Biochemist: The target is an anti-sigma factor antagonist from a Gammaproteobacteria bacterium: MNVSTEVNNTITVARLDGRLDAAAVRNYRDELKKTTEGLDKWMILNMENVDFIDSSGLGLIVSLVRNARENNADVAISNLSAQAQTLFELTRMTRIFSIYADENSALESLS

The starting minibinder, of 82 residues, is: SEEVSFEEVVRIAKEEFGIDVEELMREVKGDPILAIILDVMIFILKELMEDDSSDDFFDALMRDIFKEQFEEIKKKVKEKNQ

Folding the sequences together gives this model.
Amino acid sequence: MNVSTEVNNTITVARLDGRLDAAAVRNYRDELKKTTEGLDKWMILNMENVDFIDSSGLGLIVSLVRNARENNADVAISNLSAQAQTLFELTRMTRIFSIYADENSALESLS
Amino acid sequence: SEEVSFEEVVRIAKEEFGIDVEELMREVKGDPILAIILDVMIFILKELMEDDSSDDFFDALMRDIFKEQFEEIKKKVKEKNQ
């Protein structure tokens, strides 16, 4: 998995590419948590290119939201696949997250 | 390396939610949907226990979700076994 990050008008956009599994968590947990500590207010986690997510990946996302909110910021998610959307709904994680169909909708809403 | 053992997760699930995780894991065997839901709940709990951050409102929301999901799993397992 690869992660690219940019700042767009004070909103941090992290774009994930690949599998969000235990290996990705091990490789990116510290970097992503550190990013949430430096937010102005919002991070958008763009999952357009995430082709697989399991329990480990979902656990990381939940912990990122917790860490962001401790720091008076928040994490939104954009571009969930149908598989990922179903997993979020089954586990009631849609109650935790601000979810947008795409990155531009998230940017417009959170600006 | 792992900071929180599975045994610690089992202990917290019982203490905080009154849930016997090992029993539920046996009971959801053969139901792929319930098994996925339980696995996700276990992993989220583990991540939150390993994370030294805290937020009272977020943690209260997560506690409610865990309670609801564990109770729903128990209910569906009971219905399938009857």

Where do they meet?

Structural biologist: Binder helices 3 and 4 and their connecting loop cover a largely helical site. The target offers hydrophobic Leu58, Val62, Leu90, Met93 and Ile96, alongside basic Arg29, Lys33, Arg66 and Arg95. Every structure and binding effect here is computed, not measured.

Biochemist: Do tryptophan in place of binder Ile37, isoleucine in place of Val40 and glutamate in place of Ser53 reduce binding?

Structural biologist: Yes, sharply, by prediction. In helix 3, Ile37 originally meets target Leu90, and Val40 meets target Ser55, Leu58 and Thr91. Larger side chains may crowd that surface, but the variant cannot be placed reliably.

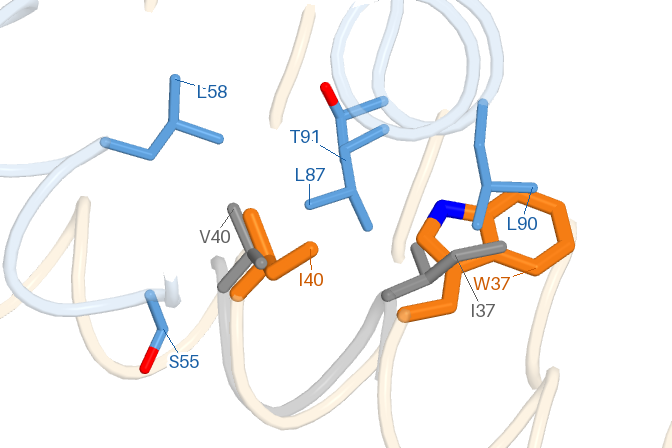
Tryptophan at 37 and isoleucine at 40 near target Leu58, Leu90 and Thr91, with old side chains gray, new ones orange and target residues blue. Here and below, any dashes link polar atoms that lie close in one sampled model; the discussion ignores those that don't recur across predictions.

Biochemist: Which direction does binding move with alanine in place of Ile33, phenylalanine in place of Met62 and leucine in place of Glu68?

Structural biologist: Far downward, in the prediction, leaving the pose uncertain. The substitutions disturb contacts with target Leu90, Val62 and Ile96, and remove the charge pairing with target Arg95.

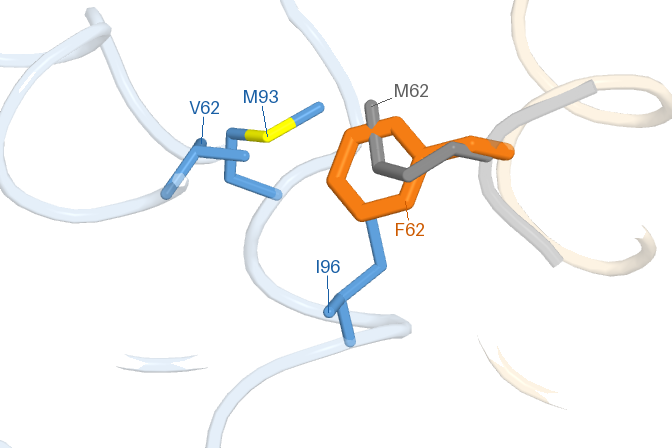
Phenylalanine at 62 beside target Val62, Met93 and Ile96.

Biochemist: Are alanine in place of both Asp39 and Ser54, and glutamine in place of Glu68, likely to hurt?

Structural biologist: Yes, probably badly. No dependable pose emerges. Alanine cannot make Asp39's hydrogen bond to target Ser55, and neutral glutamine cannot form a salt bridge with target Arg95.

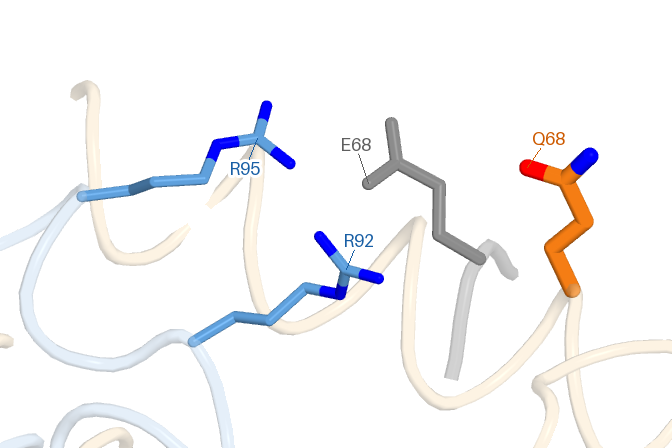
Glutamine at 68 near target Arg92 and Arg95, with the variant overlaid on the earlier pose.

Biochemist: Do proline in place of Asp39 and phenylalanine in place of Glu47 weaken binding?

Structural biologist: Yes, the predicted loss is large. Proline drops the bond to target Ser55 and may distort helix 3. Phenylalanine reaches target Val25 but sacrifices the salt bridge to Arg29.

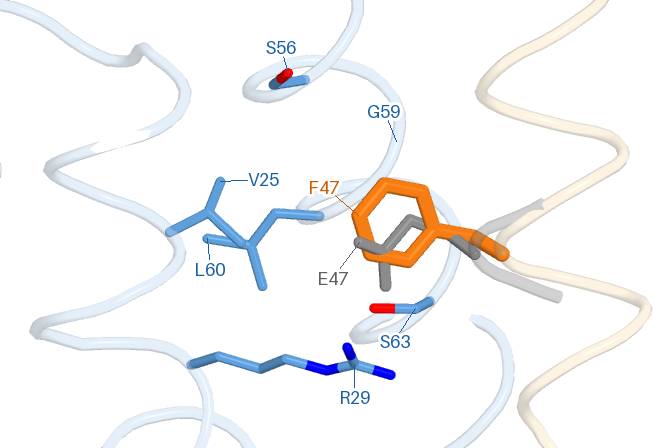
Phenylalanine at 47 beside target Val25, Arg29 and Gly59.

Biochemist: Which way does binding go with glutamine in place of Ser54 and tyrosine in place of Glu68?

Structural biologist: Downward, as modelled. Loop position 54 keeps its backbone bond to target Glu70. Tyrosine trades the salt bridge with target Arg95 for a hydrogen bond to Arg92, which binder Gln69 loses, apparently a poor exchange.

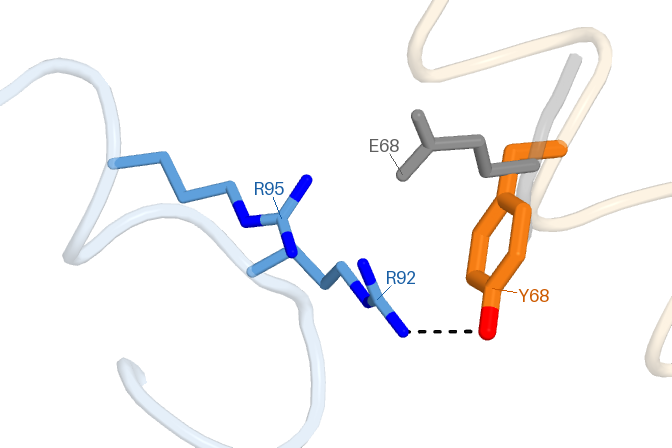
Tyrosine at 68 with target Arg92 and Arg95.

Biochemist: Should leucine in place of Ile44, phenylalanine in place of Asp59 and tyrosine in place of Leu61 hurt?

Structural biologist: Yes, likely a great deal. Leucine retains target Val62 and Met93, and tyrosine adds a bond to target Arg95's backbone. But Asp59's salt bridge to target Arg66 disappears, as does binder Glu50's to Arg29, perhaps outweighing that gain.

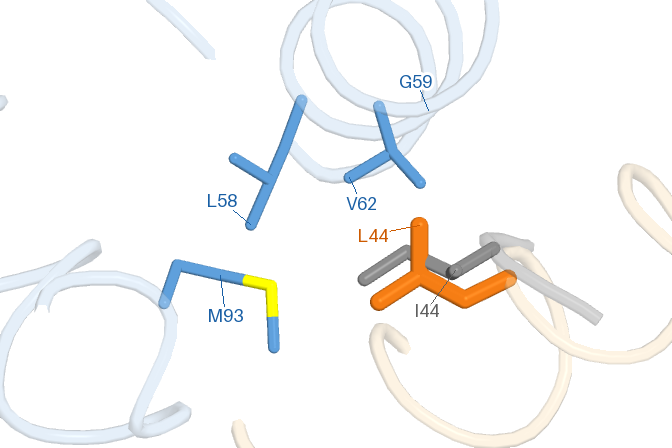
Leucine at 44 beside target Val62 and Met93.

Biochemist: Do isoleucine in place of Leu48, tyrosine in place of Phe58 and glutamate in place of Gln69 reduce binding?

Structural biologist: Yes, steeply in the model, with no trustworthy pose. Leu48 and Phe58 originally cover target Val62 and Arg66, while Gln69 bonds to target Leu90's backbone. An added hydroxyl may suit that greasy patch poorly, and glutamate cannot donate that bond.

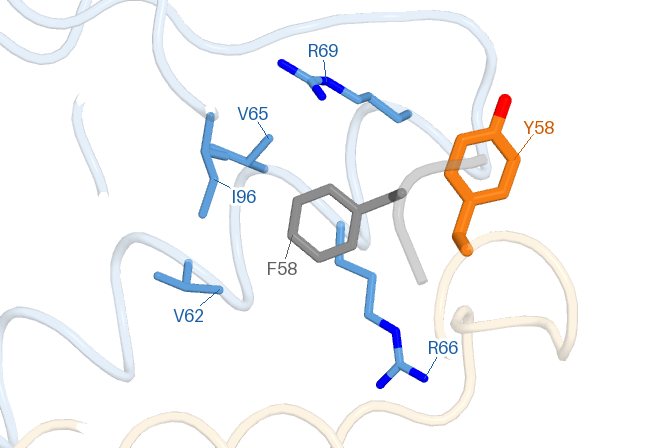
Tyrosine at 58 near target Val62, Val65 and Arg66, with the variant superimposed on the earlier pose.

Biochemist: Where does binding move with glycine in place of Phe43 and glutamine in place of Lys67?

Structural biologist: Upward, by prediction, so this becomes the current lead. Phe43 rested against target Ser55, which glycine only grazes; position 67 has no lasting contact either way. Binder Ile44 now reaches target Leu58. Removing the ring may let helix 3 settle better, though neither substitution is isolated.

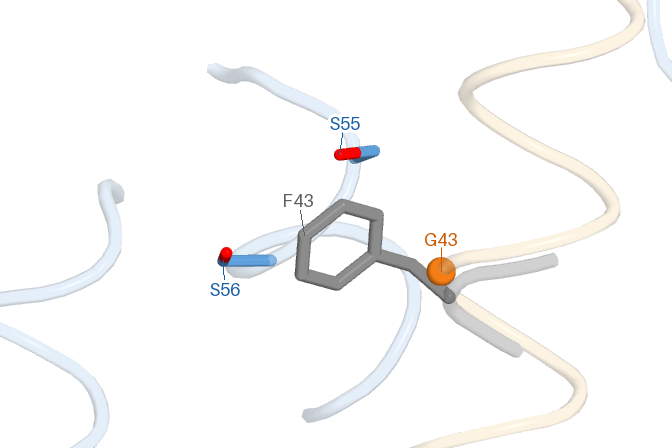
Glycine at 43 near target Ser55 and Ser56.

Biochemist: Are leucine in place of Met41, phenylalanine in place of Glu47 and aspartate in place of Ser54 likely to hurt?

Structural biologist: Yes, they probably do. Leucine nearly loses target Thr91. Phenylalanine spreads over target Val25, Leu60 and Ser63 but forfeits the Arg29 salt bridge, and binder Asp51 loses its bridge to Arg66. Broader contact seemingly cannot replace charge pairing.

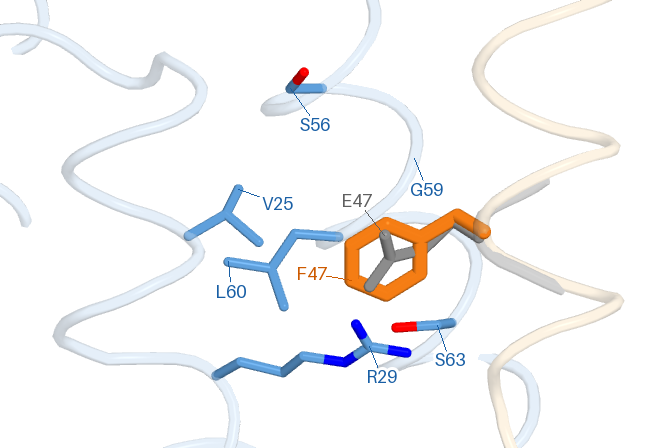
Phenylalanine at 47 among target Val25, Arg29, Leu60 and Ser63.

Biochemist: Do glutamine in place of Met41, aspartate in place of Ser53 and glutamate in place of Asp55 lower binding?

Structural biologist: Yes, predicted binding falls. Position 53 swaps target Arg66 and Asn67 for a salt bridge to Lys33, while position 55 leaves target Arg69 and glutamine scarcely reaches Thr91. The loop seems less well anchored.

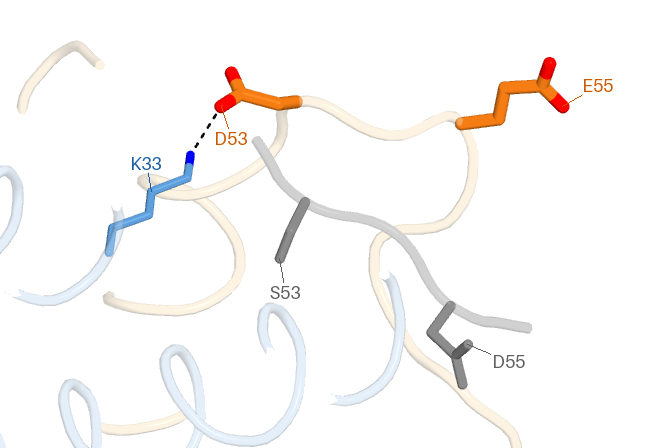
Aspartate at 53 and glutamate at 55 with target Lys33, the old binder overlaid on the new pose.

Biochemist: Which direction does binding take with aspartate in place of Ile37, phenylalanine in place of Glu47 and serine in place of Glu68?

Structural biologist: Far downward, as computed, with the placement unresolved. The acids pairing with target Arg29 and Arg95 are gone, and a charge replaces the hydrophobic partner of target Leu90.

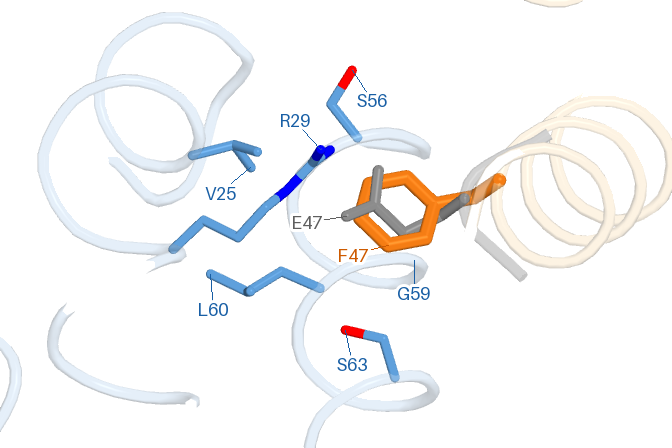
Phenylalanine at 47 near target Val25, Arg29 and Gly59.

Biochemist: Should isoleucine in place of Leu48, leucine in place of Asp59 and aspartate in place of Glu68 harm the interaction?

Structural biologist: Yes, likely severely. Aspartate preserves the bridge to target Arg95, but leucine cannot pair with Arg66. Isoleucine keeps its backbone bond to Arg66 yet loses target Val62 and Ser63, suggesting that branching matters.

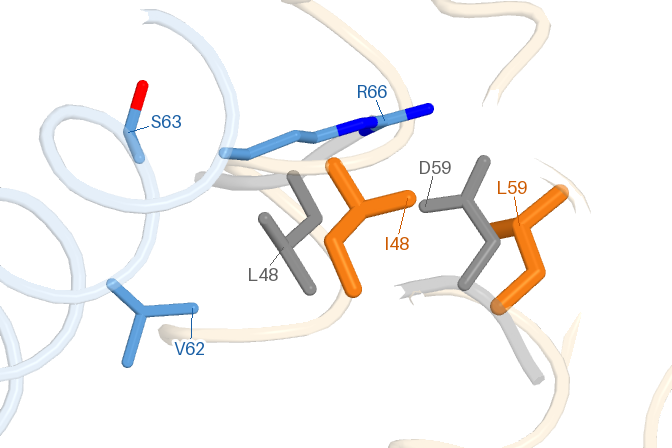
Isoleucine at 48 and leucine at 59 near target Val62, Ser63 and Arg66.

Biochemist: Do leucine in place of Met41 and asparagine in place of Asp55 reduce binding?

Structural biologist: No, predicted binding holds, and the current lead stays. Leucine only brushes target Thr91, while asparagine keeps contact with target Arg69 and bonds to its backbone. The effects may be small or cancel.

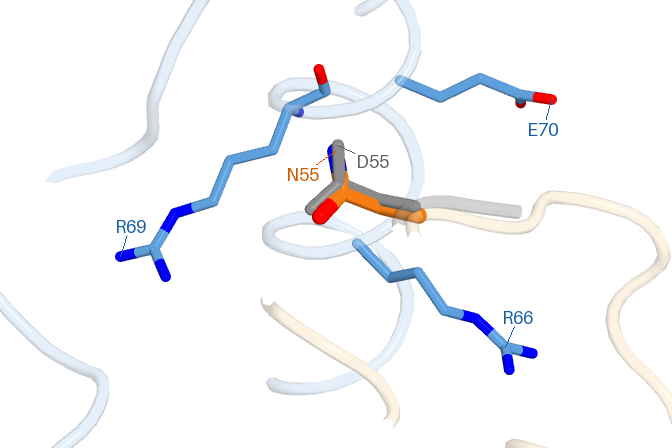
Asparagine at 55 beside target Arg66, Arg69 and Glu70.

Biochemist: Which way does binding move with glycine in place of Val40, leucine in place of Ile42 and glutamine in place of Glu50?

Structural biologist: Upward, in the prediction, making this the current lead. Glycine largely gives up target Ser55, Leu58 and Thr91, and position 42 still makes no stable contact. Glutamine lies against target Arg29 without Glu50's salt bridge, while binder Glu3 gains one. Less bulk may help, but the contacts don't clearly explain the gain.

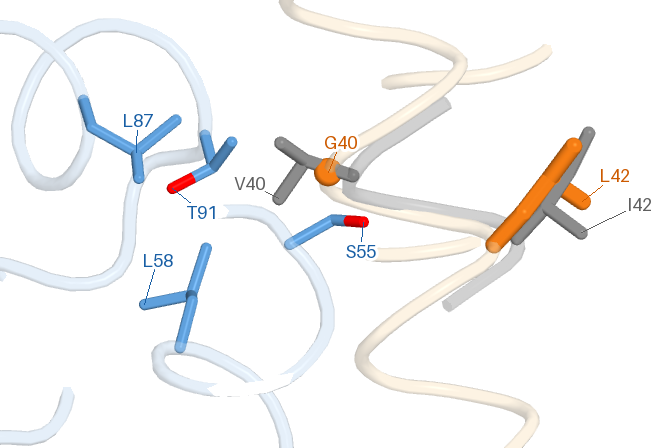
Glycine at 40 and leucine at 42, with target Ser55, Leu58 and Thr91.

Biochemist: Are aspartate in place of Glu47 and tryptophan in place of Asp55 likely to hurt?

Structural biologist: Yes, probably greatly, and the pose becomes doubtful. Aspartate may be too short to reach target Arg29, or tryptophan too bulky beside target Arg69.

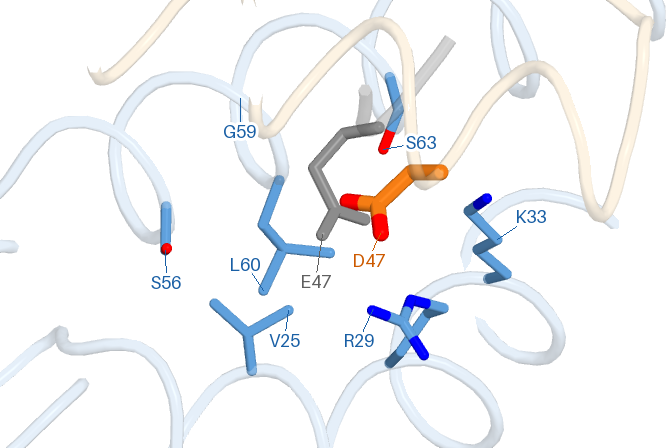
Aspartate at 47 near target Arg29 and Gly59, with the variant laid over the earlier pose.

Biochemist: Do phenylalanine in place of Ile44 and asparagine in place of Ser54 reduce binding?

Structural biologist: Yes, heavily, by prediction, with no convincing pose. Ile44 nestles among target Leu58, Val62 and Met93, where a ring may not fit. Position 54 binds through its backbone, making it the less likely cause.

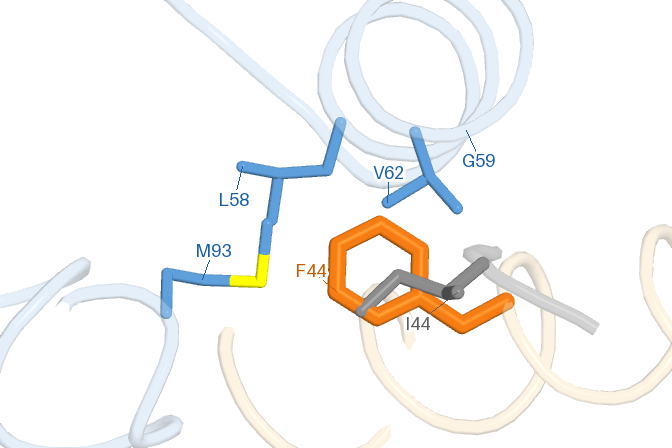
Phenylalanine at 44 near target Leu58, Val62 and Met93.

Biochemist: Which design is best overall?

Structural biologist: The current lead, carrying Gly40, Leu42, Gly43, Gln50 and Gln67. Its modelled interface is confident, and it is predicted to bind far better than the start: SEEVSFEEVVRIAKEEFGIDVEELMREVKGDPILAIILDGMLGILKELMQDDSSDDFFDALMRDIFQEQFEEIKKKVKEKNQ

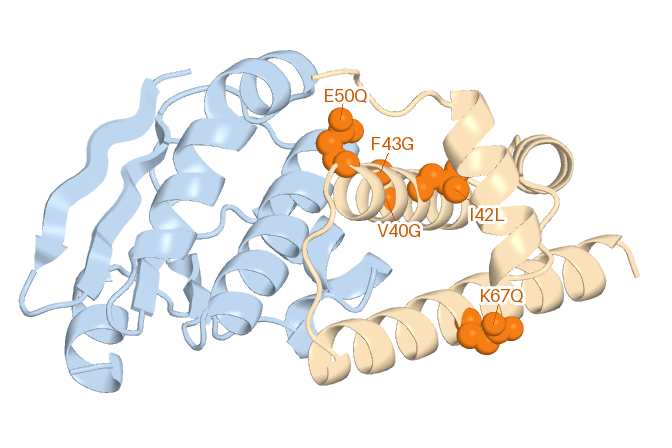
The final complex, target pale blue and binder pale orange, with side chains that differ from the start as orange spheres.

Biochemist: What does this target want from a binder?

Structural biologist: The predictions favor hydrophobic side chains of the original shapes: binder Ile44, Leu48, Phe58 and Met62 around target Val62, Ile37 against Leu90, and Leu61 and Ile65 against Ile96. Around these, they favor acids, with binder Glu47 facing target Arg29, Asp51 facing Lys33 and Arg66, and Glu68 facing Arg95. Binder Asp39, Ser53 and Gln69 supply hydrogen bonds, and glycines at 40 and 43 appear to suit the surface near target Ser55.

They disfavor extra bulk at 37, 40 or 44, proline in helix 3, and hydrophobic replacements for the acids at 47, 59 or 68. Since every variant combines substitutions, each single-position preference remains an inference.